The target is a mobile element protein from the Sinorhizobium/Ensifer group, possibly a single domain of it: MKSERVWSCDPIGPDELKMIEKIFRKELQVRALPLKSEEAHVLAAKLIEAYQSGIRDTTGLAAAAKRC

The starting binder is a nanobody, numbered sequentially along its chain: EVQLVESGGGLVQAGGSLRLFCAASGFTLDNARVAWLRQAPGKRREWVADIFVFDLTNYADSVKDRFTISRDNAKNTVSLQMNSLKPEDTAIYFCARPGSPIKIPPIFRESDADYWGQGTQVTVSS

Here is the predicted structure of the unmutated complex.
Amino acid sequence: MKSERVWSCDPIGPDELKMIEKIFRKELQVRALPLKSEEAHVLAAKLIEAYQSGIRDTTGLAAAAKRC
Amino acid sequence: EVQLVESGGGLVQAGGSLRLFCAASGFTLDNARVAWLRQAPGKRREWVADIFVFDLTNYADSVKDRFTISRDNAKNTVSLQMNSLKPEDTAIYFCARPGSPIKIPPIFRESDADYWGQGTQVTVSS
């Protein structure tokens, strides 16, 4: 059970959320995806997962966004 | 202690409006996924709406364009504005959130919830 605590859904700080949100919204614009689409929800979830897995830099998160 | 508490229910005439609130204590709702579900008499609990980060929202077809879910992180609350209410909206309304570290798919299901409120009754008379 010890390894599960490393991956708890700990709060992401407000500055970090804003950074992730910018990447998210830019990718929606690039793909012409509506905010109220299943694809947008999947993208947001994947970005949060990438961040929580250890990807902290803008370049890495943008790359994760493009792969989905 | 981790708690979710619903409020704002009541009796309203068809076509009326109500606003429900879900207040969290013992944890913050900042980036949590929060859902509203409802249970009508004699029926299974059904998903109504949910909210995630970046104001991503999703609604059941039966409530789309009539209900609006929103989050107030400063007050640590989620609310559900219910307009154009119909008798079939009569139910106990629950707020819920997952406790899992694994991300929930875009469609929220009852089995995804780990924390529940006690519910608030909404009764819409014809």
């Amino acid at each position: 059970m010890k390894s599960e605590r490393v991956w708890s859904c700990d709060p992401i700080g407000p500055d970090e959320l804003k950074m992730i949100e910018k990447i998210f919204r830019k990718e929606l614009q690039v793909r012409a995806l509506p905010l109220k689409s299943e694809e947008a929800h999947v993208l947001a979830a994947k970005l949060i997962e990438a961040y929580q897995s250890g990807i902290r830099d803008t370049t890495g998160l943008a790359a994760a966004a493009k792969r989905c | 202690e981790v708690q979710l508490v619903e409020s704002g229910g009541g009796l309203v005439q068809a076509g009326g409006s109500l606003r429900l609130f879900c207040a969290a204590s013992g944890f913050t709702l900042d980036n949590a996924r929060v859902a509203w579900l409802r249970q009508a008499p004699g029926k299974r609990r059904e998903w109504v709406a949910d909210i995630f980060v970046f104001d991503l929202t999703n609604y059941a077809d039966s409530v789309k364009d009539r209900f609006t879910i929103s989050r107030d992180n400063a007050k640590n609350t989620v609310s559900l504005q219910m307009n154009s209410l119909k008798p079939e909206d009569t139910a106990i309304y629950f707020c819920a959130r997952p406790g899992s570290p694994i991300k929930i798919p875009p469609i929220f299901r009852e089995s995804d919830a780990d924390y529940w409120g006690q519910g608030t009754q909404v009764t819409v008379s014809s």

All structures and effects come from computational prediction, not measurement.

The first round changes binder Arg33 to Tyr, Leu56 to Tyr and Pro101 to Ser, and the variant probably binds worse, according to the prediction. In the parent sequence, Leu56 of CDR2 rests against target Phe24, Leu35 and His41, Pro101 of CDR3 meets target Trp7, and Arg33 of CDR1 grazes His41. Tyrosine may be too bulky for the leucine site, but the variant has no reliable pose to show this.

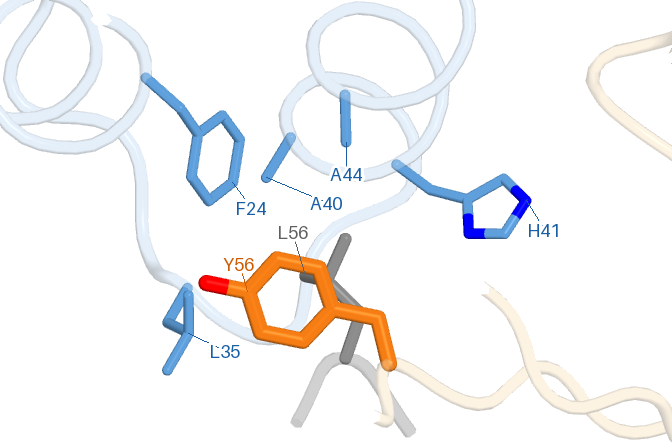
Binder Leu56 to Tyr is shown near target Phe24, Leu35 and His41, with the old side chain gray, the new one orange and target residues blue. The close-ups each come from a single predicted structure, whose polar contacts are dashed; the text counts only contacts that most of the models share.

The variant with Phe52 to Glu, Lys103 to Thr and Asp114 to Lys is predicted to bind about as well, and is not kept. Phe52 in CDR2 lies against target Ala45, whereas Glu52 only brushes target His41, and neither CDR3 position makes a stable contact before or after. The binder shifts, bringing Leu56 onto target Ala40 and Ile104 onto Ala45 while losing contacts with target Trp7 and Glu38. These changes may offset one another.

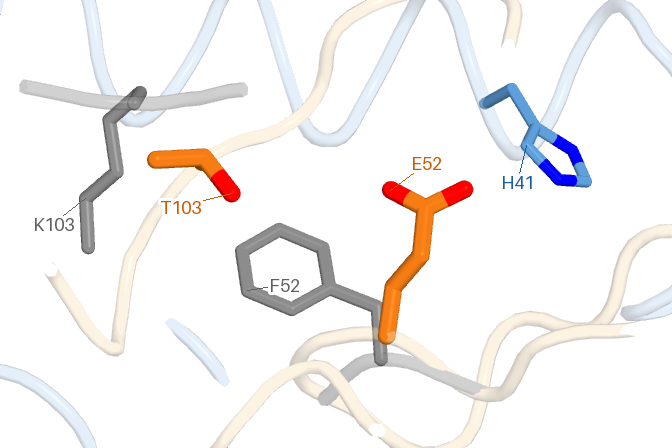
Lys103 to Thr and Phe52 to Glu are shown with target His41, the old binder overlaid on the new pose.

Changing Asn31 to Thr, Phe54 to Tyr and Leu56 to Ile strongly disfavors predicted binding. Asn31 makes only light contacts, but Phe54 in CDR2 nestles among target Ile20, Glu21, Phe24 and Ala44 and forms a backbone hydrogen bond to Arg25. The variant cannot be placed reliably. An added hydroxyl may suit this largely nonpolar site poorly, and isoleucine may branch too near the backbone to replace Leu56.

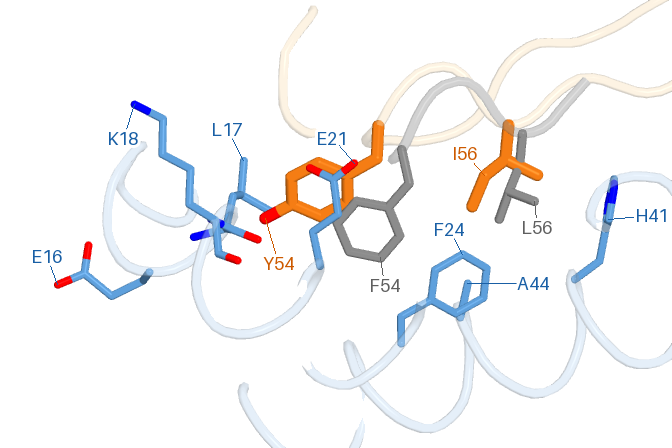
Phe54 to Tyr and Leu56 to Ile are overlaid on the earlier pose, near target Glu21, Phe24 and His41.

With Thr28 to Gln, Val53 to Trp and Ser100 to Phe, the prediction is that binding probably weakens. Binder Thr28 and Val53 only skim target Pro11 and Leu17, respectively, and Ser100 has no lasting contact. Such marginal contacts do not explain the decline, and the new ones are uncertain.

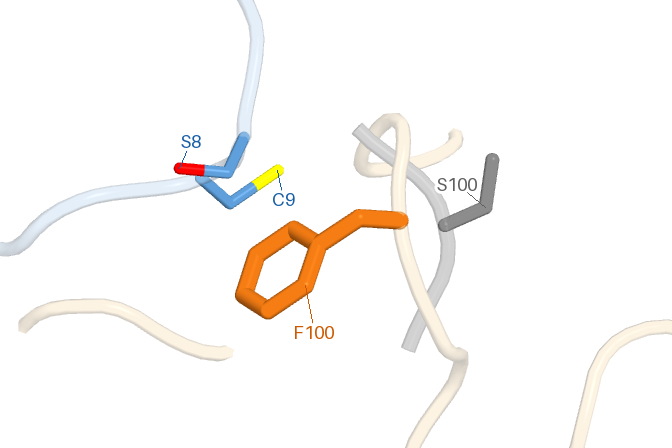
Ser100 to Phe is overlaid on the earlier pose, beside target Ser8 and Cys9.

The variant carrying Arg33 to Leu, Phe54 to Met and Thr57 to Arg is computed to bind worse. It yields no dependable structure. Methionine keeps position 54 hydrophobic but lacks the flat ring that meets target Phe24. Binder Thr57 lightly touches target Lys36 and His41, so an arginine there could also bring like charges together.

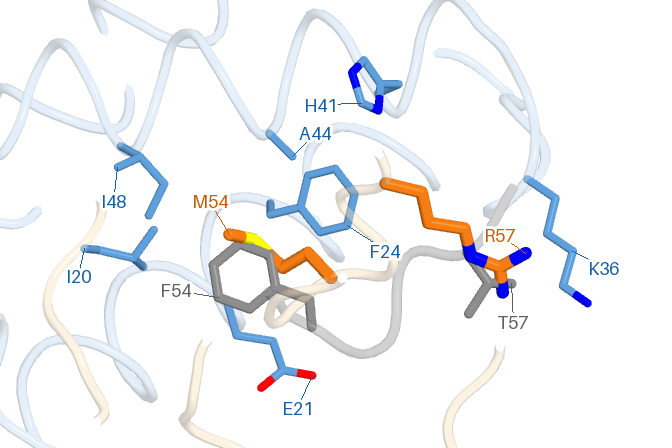
Phe54 to Met and Thr57 to Arg are shown with target Ile20, Phe24, Lys36 and His41.

Substituting Phe52 to Pro, Val53 to Ala and Leu56 to Val within CDR2 disfavors modelled binding. All three side chains shrink, including those that cover target Ala45 and the Phe24 and Leu35 patch. The pose is unresolved, but valine may fall short of that patch and proline may distort the loop.

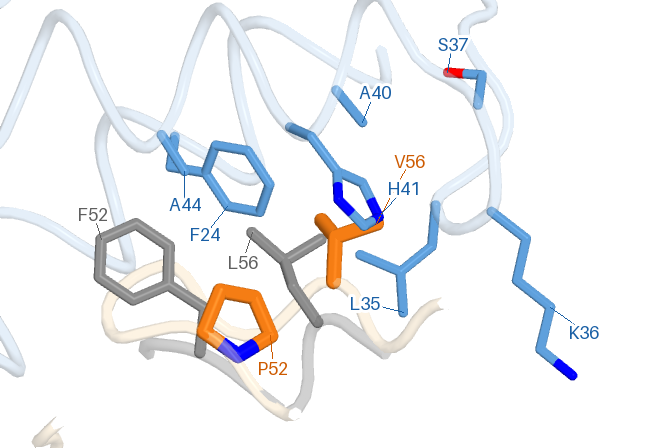
Leu56 to Val and Phe52 to Pro are overlaid on the earlier pose, near target Phe24, Leu35 and His41.

The next round combines Thr28 to Asp, Phe52 to Met and Ile104 to Leu. On the computed evidence this variant probably binds better, and it replaces the starting design as the parent sequence. Ile104 in CDR3 has no stable partner, whereas Leu104 reaches target Ile48. Asp28 and Met52 make no steady contacts, and as the pose shifts, binder Leu56 gains target Ala40 while Pro106 leaves target Glu38. The new nonpolar packing may account for the gain, although no substitution is tested alone.

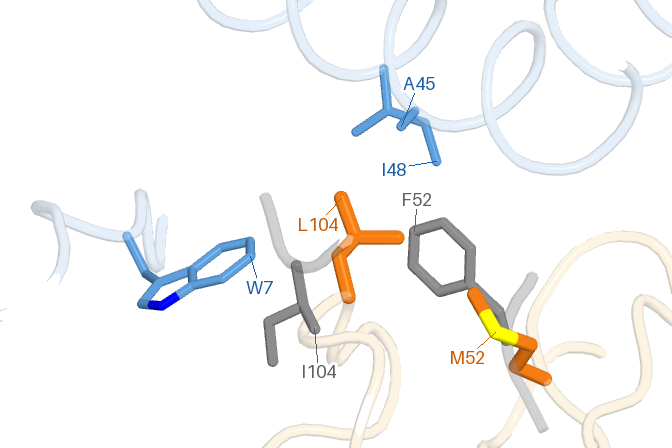
Phe52 to Met and Ile104 to Leu are shown with target Trp7, Ala45 and Ile48.

The Val53 to Leu, Asp55 to Leu and Thr57 to Tyr variant is expected to bind far worse. In the new parent sequence, Thr57 forms a backbone hydrogen bond to target His41, while Val53 and Asp55 make only glancing contacts. No trustworthy pose emerges. Bulkier, more hydrophobic neighbors may disturb the turn that presents binder Phe54 and Leu56.

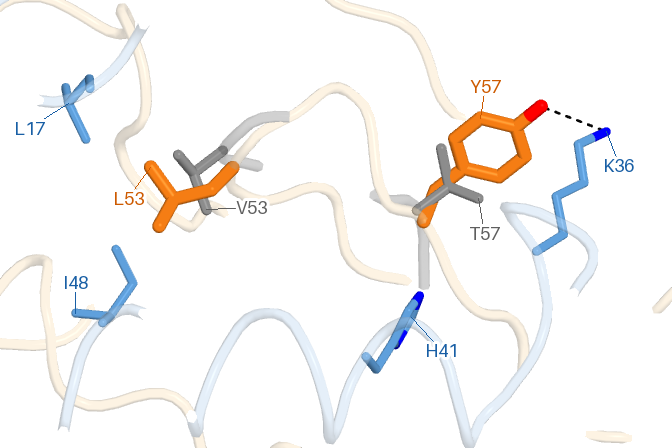
Thr57 to Tyr and Val53 to Leu are shown with target Leu17, Lys36 and His41.

Introducing Val53 to Thr, Leu56 to Glu and Ile102 to Pro sharply disfavors predicted binding. Leu56 sits against target Phe24, Leu35, Ala40 and His41, and Ile102 in CDR3 against target Leu17. The variant's contacts are unknown, but burying a carboxylate in a mostly nonpolar site is likely to be costly, and proline may constrain CDR3.

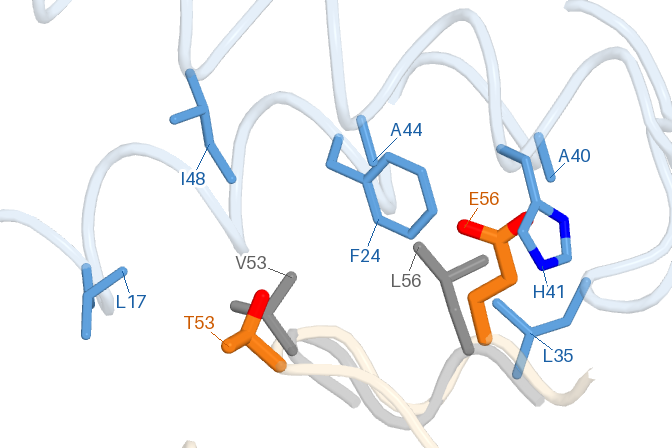
Leu56 to Glu and Val53 to Thr are overlaid on the earlier pose, near target Leu17, Phe24 and Leu35.

A variant with Leu56 to Ile, Ile102 to Thr and Pro105 to Arg probably binds worse, as modelled. Its position on the target is uncertain. Pro105 has no steady contact to lose, but threonine offers target Leu17 less nonpolar surface than Ile102 does. Isoleucine at 56 again accompanies a decline, suggesting that shape matters there as well as hydrophobicity.

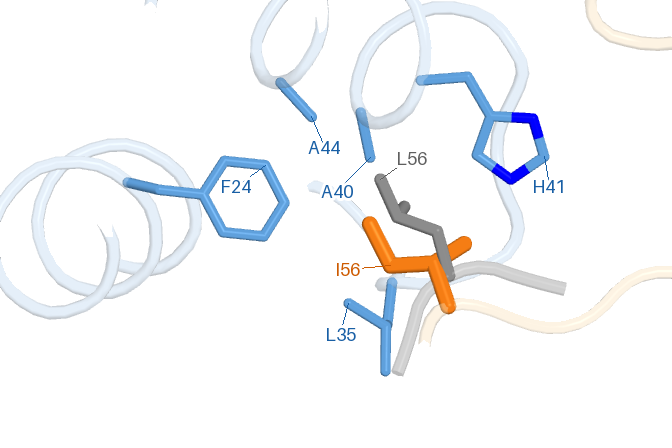
Leu56 to Ile is shown among target Phe24, Leu35, Ala40 and His41.

The variant bearing Met52 to Lys, Pro101 to Leu and Leu104 to Ile is predicted to bind worse. Of the three original residues, only Leu104 steadily engages the target, at Ile48. Reverting it may remove that packing, but without a credible pose the other substitutions cannot be ruled out.

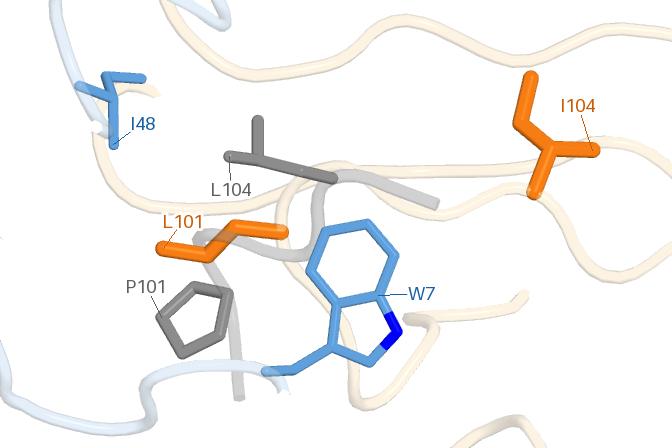
Pro101 to Leu and Leu104 to Ile are overlaid on the earlier pose, near target Trp7 and Ile48.

Changing Pro98 to Met, Lys103 to Thr and Asp114 to Lys within CDR3 favors computed binding, and all three enter the parent sequence. None of the old residues has a stable contact, and of the new ones only Thr103 does, a backbone hydrogen bond to target His41. The pose moves, setting binder Met52 against His41 and Ile102 against target Ala44 and Ala45. Binder Asn58 loses its hydrogen bond to His41, and Leu104 leaves target Ile48. Thr103 and Lys114 also occur in the neutral second round, so any benefit from them seems to depend on the surrounding sequence.

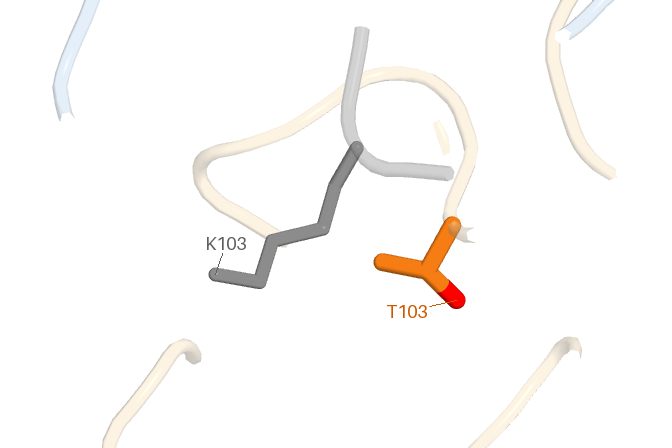
Lys103 to Thr is shown with the old binder overlaid on the new pose and no target residue near enough to draw.

With Phe54 to Lys, Asp55 to Leu and Leu104 to Gln, predicted binding is far weaker. Phe54 still occupies its site beside target Ile20 and Phe24, and Leu104 now lies on target Val42 and Ala45. The variant finds no convincing pose, plausibly because two hydrophobic contact residues become charged or polar at once.

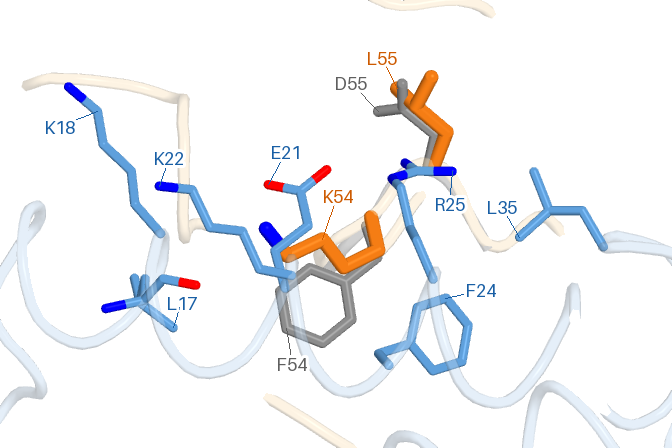
Phe54 to Lys and Asp55 to Leu are overlaid on the earlier pose, near target Glu21, Phe24, Arg25 and Leu35.

The Phe54 to Asp, Leu56 to Trp and Leu104 to Ser variant is modelled to bind much worse. Three packing residues are replaced, and the resulting contacts cannot be assigned. Aspartate may be repelled by target Glu21, tryptophan may overfill the site at target Leu35, and serine is probably too small and polar to cover target Val42.

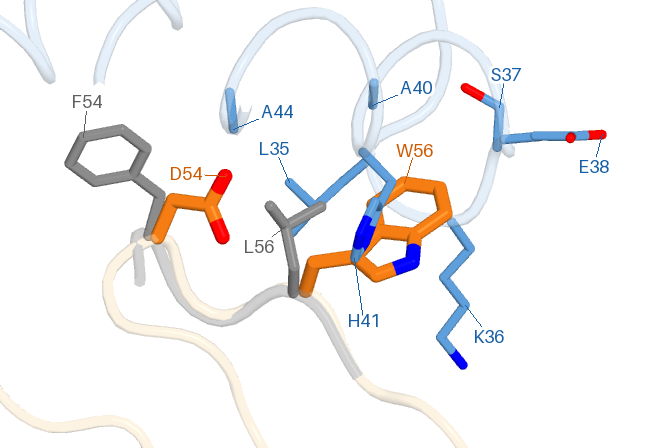
Phe54 to Asp and Leu56 to Trp are overlaid on the earlier pose, near target Leu35, Ala40, His41 and Ala44.

Substituting Phe54 to Tyr, Pro101 to Asn and Ile102 to Leu heavily disfavors expected binding. Pro101 only grazes target Ile48, but Ile102 lies along a target helix at His41, Ala44, Ala45 and Ile48, where leucine may fit differently. No reliable pose is obtained. A second large decline with Tyr54 suggests, without isolating it, that the hydroxyl is poorly tolerated.

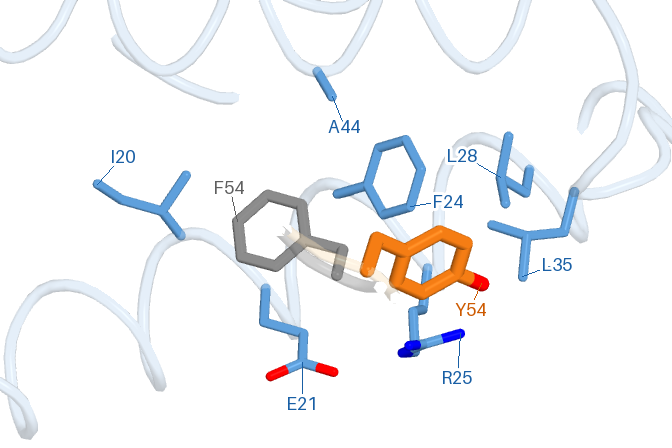
Phe54 to Tyr is overlaid on the earlier pose, among target Ile20, Glu21, Phe24 and Arg25.

The variant with Met52 to Glu, Ser100 to Asn and Pro101 to Leu probably binds better, by prediction, and becomes the parent sequence. Leu101 settles against target Ile12 and Ile48, where proline only skims the latter. Glu52 touches target His41 more lightly than methionine does, and position 100 remains without a stable partner. In CDR1, Asp30 gains a salt bridge to target Lys18 and Asn31 a hydrogen bond to target Glu21. Both the packing and the polar contacts may contribute, but Leu101 also appears in the unfavorable round with Lys52 and Ile104, so it does not ensure a gain.

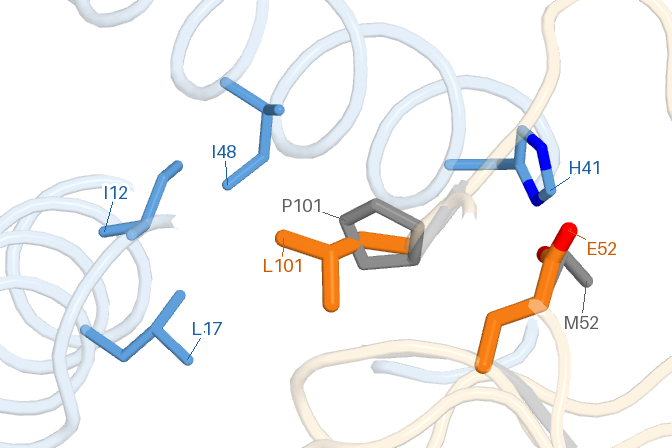
Pro101 to Leu and Met52 to Glu are shown with target Ile12, Leu17, His41 and Ile48.

This design is the best overall and is predicted to bind far better than the start, with moderate confidence in its interface. It carries Asp28, Glu52, Met98, Asn100, Leu101, Thr103, Leu104 and Lys114: EVQLVESGGGLVQAGGSLRLFCAASGFDLDNARVAWLRQAPGKRREWVADIEVFDLTNYADSVKDRFTISRDNAKNTVSLQMNSLKPEDTAIYFCARMGNLITLPPIFRESDAKYWGQGTQVTVSS

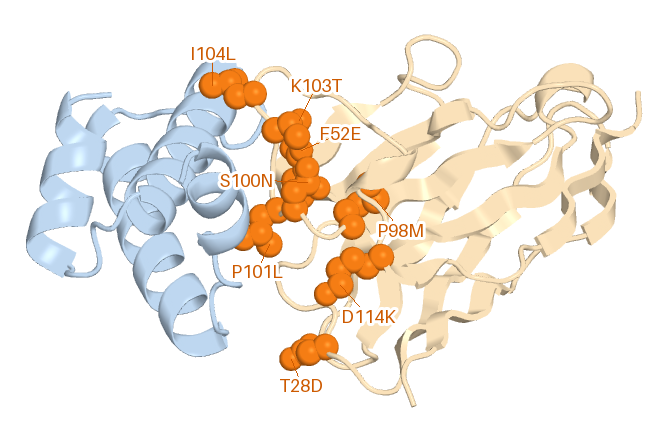
The final complex is shown with the target pale blue, the binder pale orange and side chains that differ from the start as orange spheres.

The predictions favor a binder that covers the target's nonpolar helical surface with hydrophobic side chains from two loops. In CDR2, they favor phenylalanine at 54 against target Ile20, Glu21, Phe24, Ala44 and Ile48, and leucine at 56 against target Leu35, Ala40 and His41. In CDR3, they favor aliphatic residues: Leu101 on target Ile12 and Ile48, Ile102 along the helix from His41 to Ile48, Leu104 on Val42 and Ala45, and Pro106 on His41. Polar contacts complete the interface, with binder Asp30 and Asn31 meeting target Lys18 and Glu21, and backbone hydrogen bonds linking binder Phe54 and Thr103 to target Arg25 and His41. Position 52 does not need an aromatic ring.

Every round that alters binder Phe54, Leu56 or Ile102 lowers predicted binding, even with similar residues, although each includes other substitutions. The predictions therefore argue against adding charge or polarity, or changing side-chain shape, at these positions, and against crowding the CDR2 turn with bulky neighbors.